Student: The target is a bacterial four helix bundle protein.

Its sequence: MKENLIADKTYDFAIKMVFLSKKLYAQNEYVLSRQILKSGTSIGANVEEAIGGISKKDFRAKMAISYKEARETNYWLRILRDTNYIEIEEFNYLNGEITSILKILYKIIESSKE

The starting antibody Fv: VH: QVQLQESGPGLVKPSETLSLTCTVSGFSVNQYDLHWVRQAPGKGLEWLGVILYDGETYYNTPFTSRLTISVDTSKNQFSLKLSSVTAADTAVYYCARSLGSSFDHWGQGTLVTVSS VL: EIVLTQSPDFQSVTPKEKVTITCRASQSVFHNLHWYQQKPDQSPKLLIKHAIILESGIPSRFSGSGSGTDFTLTINSLEAEDAATYYCQQSFSKPRTFGQGTKLEIK

All structures and binding outcomes here come from prediction, with nothing measured.

What does L:F30Y in CDR-L1 do? Numbering is sequential along each chain, with H: and L: marking the antibody's heavy and light chains and target residues left unprefixed.

Tutor: It is computed to be favorable, and this mutant becomes the working design. Both rings rest against Glu90, so the contacts don't explain the gain, though a hydroxyl may suit these charged surroundings.

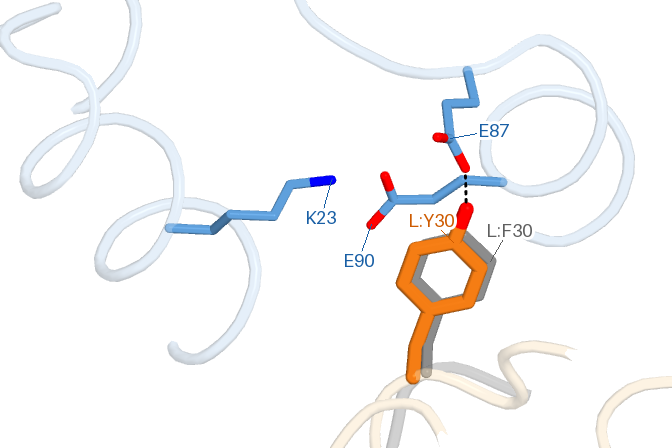
L:F30Y with the old side chain in gray, the new one in orange, and target Lys23, Glu87 and Glu90 in blue. Throughout, dashed lines are the polar contacts of just the one model drawn; the text counts only contacts that most of the models share.

Student: And H:L99V, in CDR-H3?

Tutor: The prediction is favorable, so the edit is kept. Leucine lies against Leu5, Asp8 and Lys9, while valine keeps only Asp8 and Lys9. A branch nearer the backbone might help shape the loop, but the contacts offer no clear reason.

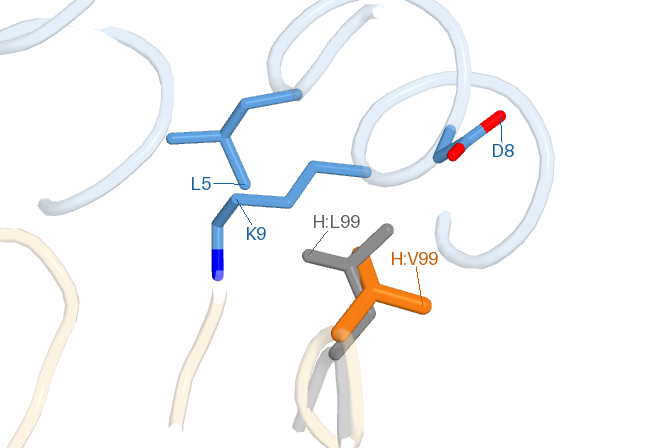
H:L99V with target Leu5, Asp8 and Lys9.

Student: What about H:Q31E, in CDR-H1?

Tutor: It is computed to be neutral, and the working design stands. Glutamine grazes Glu3 and Leu5, whereas glutamate settles against Met1 and hydrogen bonds to its backbone. The end of the target chain may be too flexible to reward that contact.

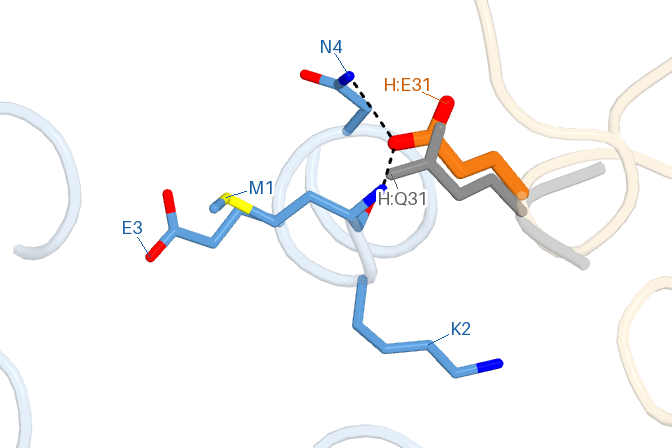
H:Q31E with target Met1, Lys2, Glu3 and Asn4.

Student: How does H:V99N + L:F92Y fare?

Tutor: This mutant is computed to be strongly unfavorable and is dropped. H:Asn99 stays against Asp8 and hydrogen bonds to its backbone, while valine's packing with Lys9 gives way to a hydrogen bond from the binder's backbone. In CDR-L3, L:Tyr92 keeps Tyr93 but trades packing with Glu89 and Glu90 for a bond to the Glu89 backbone. The new bonds may not repay the cost of stripping water from polar groups, though this pair alone can't apportion blame.

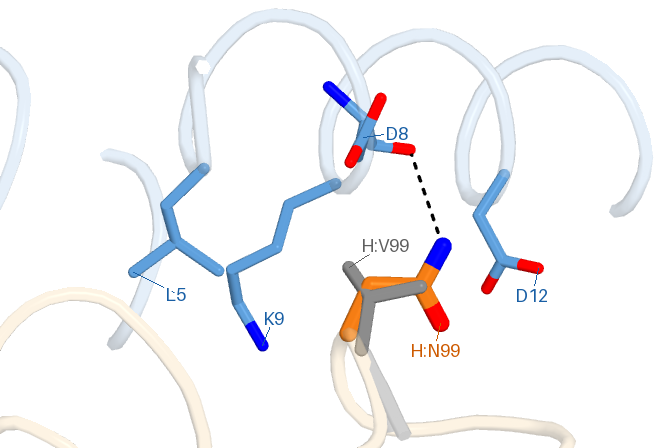
H:V99N with target Leu5, Asp8, Lys9 and Asp12.

Student: And L:F92Y by itself?

Tutor: It is unfavorable in the prediction, so L:Phe92 stays. Tyrosine makes the same trade at Glu89 and Glu90, and H:Val99 also loses its contact with Lys9. This spot seems to prefer a ring without a hydroxyl. The setback is smaller than the pair's, suggesting that H:V99N adds harm of its own.

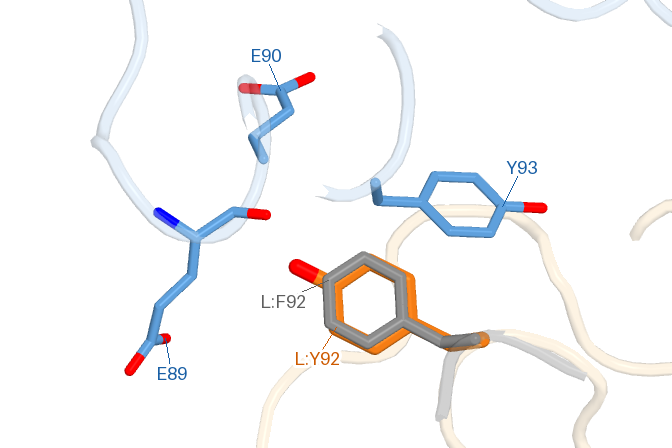
L:F92Y with target Glu89, Glu90 and Tyr93.

Student: What happens with H:Q31E + L:I52V?

Tutor: The computed result is about the same, and neither edit is kept. H:Glu31 only brushes Met1 and Leu5, much as glutamine brushes Glu3 and Leu5. In CDR-L2, valine meets Phe19 as isoleucine does, so the smaller hydrophobic side chain appears sufficient.

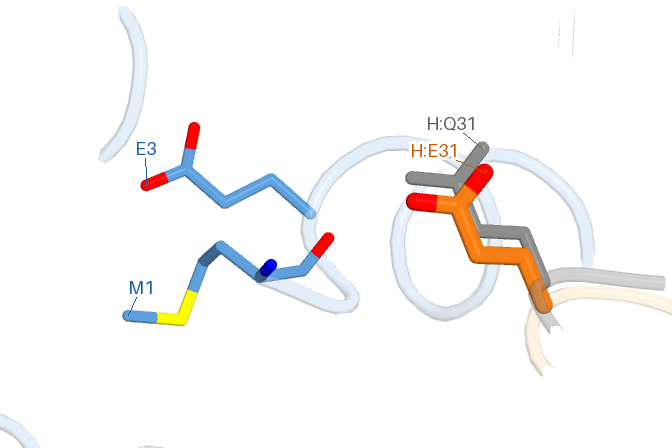
H:Q31E with target Met1 and Glu3.

Student: How about H:Y53N + L:Y30S?

Tutor: That pair is computed to be unfavorable, and both tyrosines remain. In CDR-H2, H:Tyr53 nestles against Leu5 and Ile104 and hydrogen bonds to Ser100, while asparagine merely skims Lys9. L:Ser30 hardly reaches Glu90, where the ring had rested. Lost surface coverage is the likely cause, though the two edits' shares can't be separated.

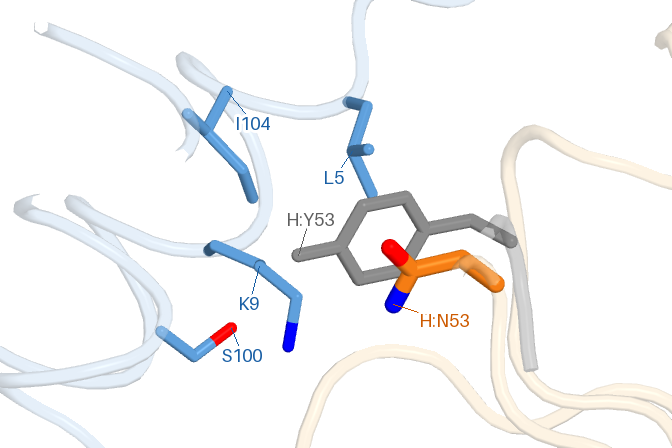
H:Y53N with target Leu5, Lys9, Ser100 and Ile104.

Student: What does H:Q31E + H:F103L give?

Tutor: No real change is predicted, so the working design holds. In place of glutamine's faint contacts, H:Glu31 leans on Met1 and hydrogen bonds to the Lys2 backbone. In CDR-H3, neither H:Phe103 nor its leucine replacement engages the target consistently.

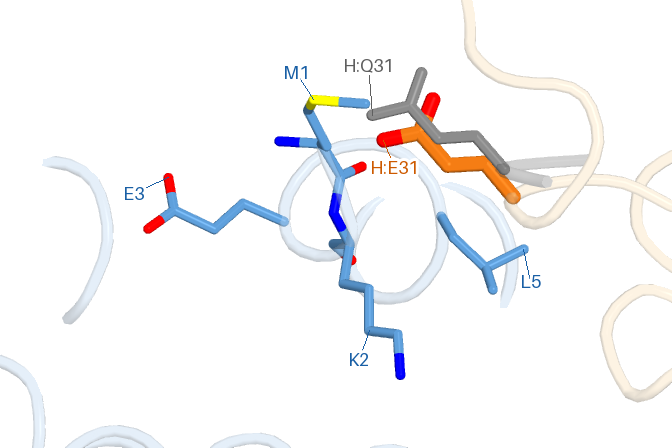
H:Q31E with target Met1, Lys2, Glu3 and Leu5.

Student: And H:Q31E + H:S98Q?

Tutor: This mutant is computed to be favorable, and both edits join the working design. H:Glu31 stays as peripheral as glutamine, grazing Met1, Asn4 and Leu5, and neither H:Ser98 nor H:Gln98 in CDR-H3 has a lasting target contact.

The changes lie elsewhere. H:Asp33 gains a salt bridge with Lys9, H:Tyr53 comes against that lysine, and the H:Ser101 backbone hydrogen bonds to Asp12. Meanwhile, the bonds from H:Tyr32 to Asp8 and H:Tyr53 to Ser100 disappear, along with the contact between H:Val99 and Lys9. The heavy chain loops may be settling differently. H:Q31E was neutral alone, but without a mutant isolating H:S98Q, the credit belongs to the pair.

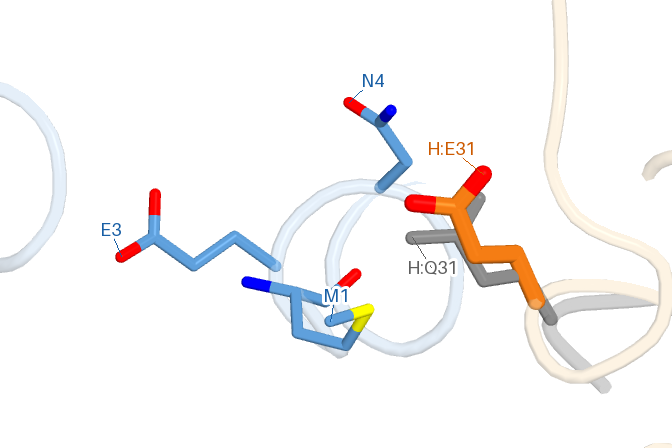
H:Q31E with target Met1, Glu3 and Asn4.

Student: What about H:Y32R, in CDR-H1?

Tutor: It comes out neutral in the computation and isn't adopted. Tyrosine only skirts Asn4, Leu5 and Asp8, while arginine forms a salt bridge with Asp8. However, Lys9 loses both its bridge to H:Asp33 and its contact with H:Tyr53, so gain and loss may cancel.

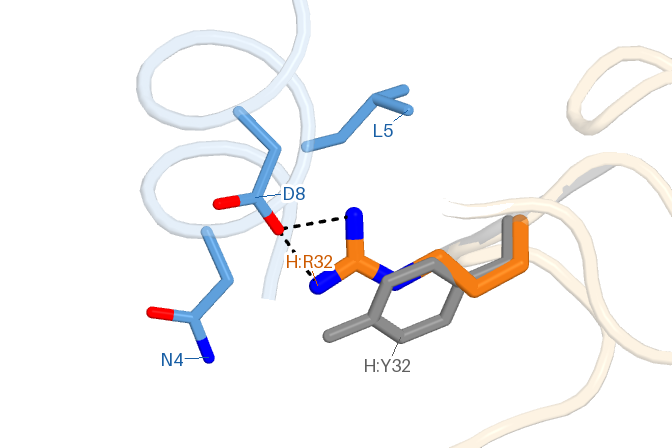
H:Y32R with target Asn4, Leu5 and Asp8.

Student: How does H:V99R compare?

Tutor: It is predicted to be level with the working design, so valine stays. Arginine swaps valine's packing against Asp8 for a salt bridge, and the H:Gly100 backbone also bonds to Asp8. The cost of dehydrating and ordering a long charged side chain may offset those bonds. Size alone doesn't seem to govern this position.

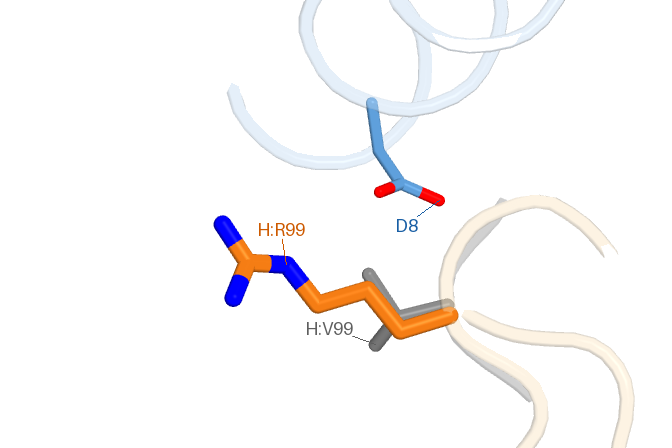
H:V99R with target Asp8.

Student: And H:V99K + L:S91V?

Tutor: Together they are computed to be unfavorable and are discarded. H:Lys99 keeps the packing with Asp8 and adds a salt bridge, but H:Tyr53 loses Lys9 and H:Ser101 loses its hydrogen bond to Lys16. In CDR-L3, L:Val91 scarcely meets Tyr93, like the serine before it. The losses may outweigh the bridge, and either edit could be responsible.

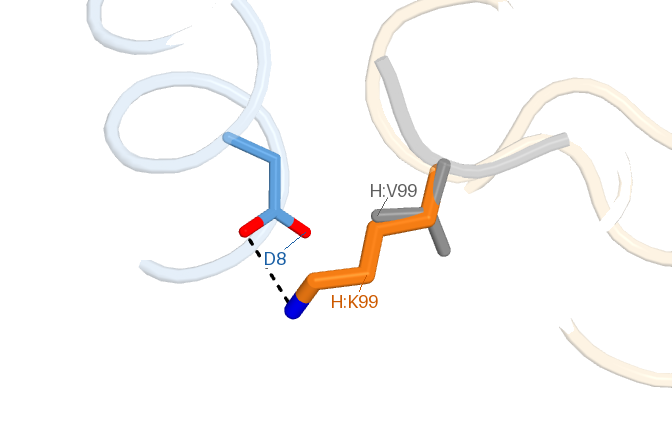
H:V99K with target Asp8.

Student: What does L:Y30K do?

Tutor: The computed effect is unfavorable, so tyrosine is retained. L:Tyr30 now hydrogen bonds to Glu87 as well as resting on Glu90. Lysine keeps the Glu90 contact and forms a salt bridge with Glu87, but it brings a positive charge close to Lys23. That repulsion may be why an uncharged hydrogen bond donor fits better.

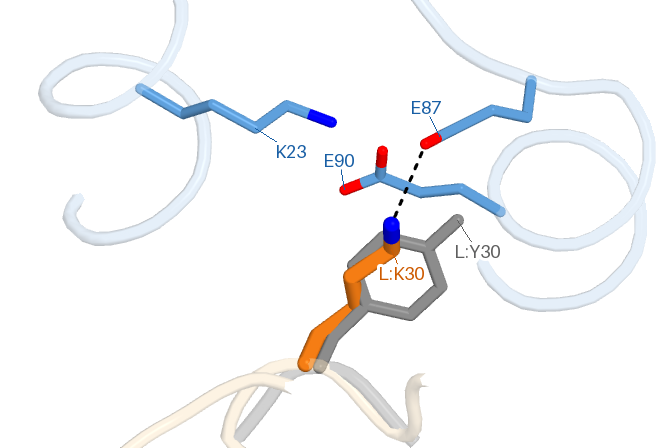
L:Y30K with target Lys23, Glu87 and Glu90.

Student: How about H:Y32A?

Tutor: It is computed to make little difference and isn't carried forward. Tyrosine's glancing contacts with Asn4, Leu5 and Asp8 shrink to a light touch on Leu5. The ring apparently contributes little in the working design.

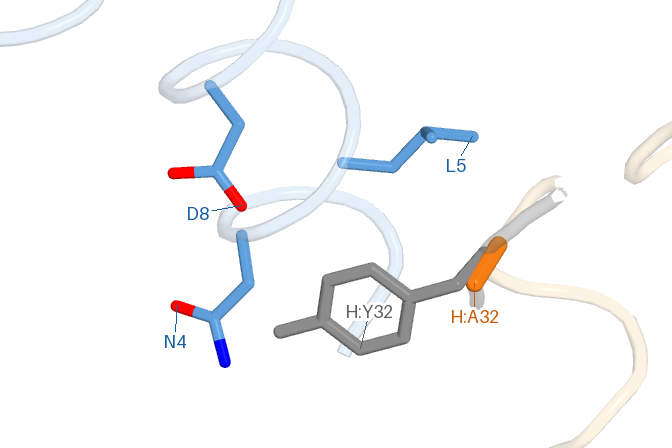
H:Y32A with target Asn4, Leu5 and Asp8.

Student: And L:H31Y + L:R96W?

Tutor: The prediction is essentially unchanged, and neither edit is kept. In CDR-L1, tyrosine sits against Phe19 as histidine does, suggesting that either ring serves. In CDR-L3, neither L:Arg96 nor tryptophan holds a stable target contact. The H:Gly100 backbone gains a bond to Asp8 while the H:Ser101 backbone loses its bond to Asp12, plausibly an even trade.

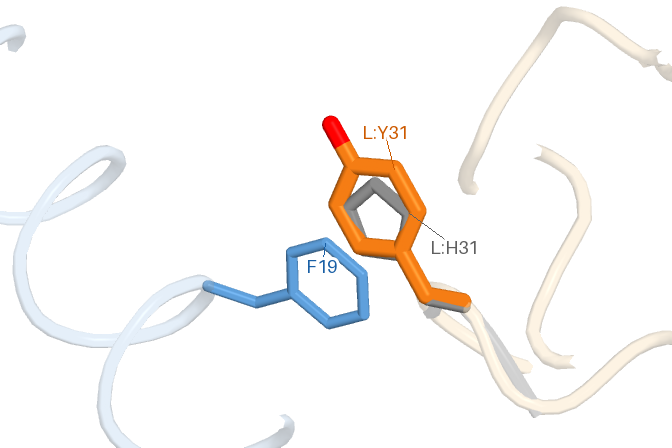
L:H31Y with target Phe19.

Student: Which design comes out best overall?

Tutor: The one carrying L:F30Y + H:L99V + H:Q31E + H:S98Q, which is computed to be far more favorable than the start and has a confidently predicted interface.

Its sequence: VH: QVQLQESGPGLVKPSETLSLTCTVSGFSVNEYDLHWVRQAPGKGLEWLGVILYDGETYYNTPFTSRLTISVDTSKNQFSLKLSSVTAADTAVYYCARQVGSSFDHWGQGTLVTVSS VL: EIVLTQSPDFQSVTPKEKVTITCRASQSVYHNLHWYQQKPDQSPKLLIKHAIILESGIPSRFSGSGSGTDFTLTINSLEAEDAATYYCQQSFSKPRTFGQGTKLEIK

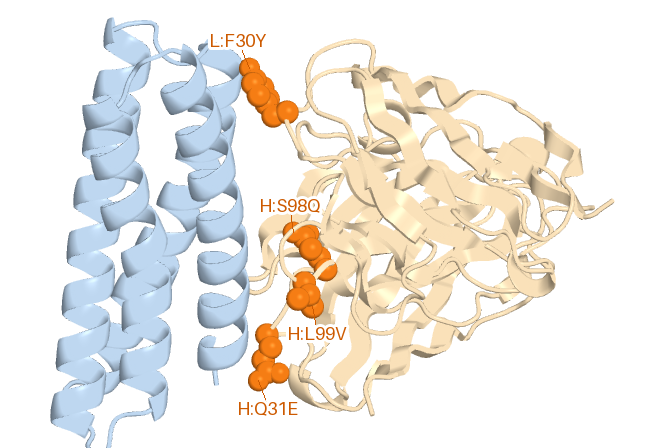
The final complex, with the target in pale blue, the binder in pale orange, and side chains that differ from the start as orange spheres.

Student: So what does this target want from a binder?

Tutor: On the heavy chain, the predictions favor an acidic H:Asp33 paired with Lys9, an aromatic H:Tyr53 across Leu5, Lys9 and Ile104, and a small polar H:Ser101 bonding to Asp12 and Lys16. They prefer H:Val99 to leucine against Asp8, with arginine tolerated. H:Glu31 and H:Gln98 help as a pair, apparently indirectly.

On the light chain, they favor L:Tyr30 at Glu87 and Glu90, and the plain ring of L:Phe92 over Glu89, Glu90 and Tyr93, with the amide of L:Asn32 bonding to Tyr93. The rings and hydrophobic side chains of L:His31, L:His50, L:Ile52 and L:Ile53 cover the patch formed by Ile15 and Phe19, and L:His50 also bonds to Asp12.

The predictions argue against adding a hydroxyl to L:Phe92, putting lysine near Lys23, or shrinking H:Tyr53 and L:Tyr30 together. H:Asn99 and H:Lys99 are suspect too, though each appears only alongside another edit. Extra salt bridges to Asp8 and hydrogen bonds to the target's N-terminus bring no predicted gain by themselves.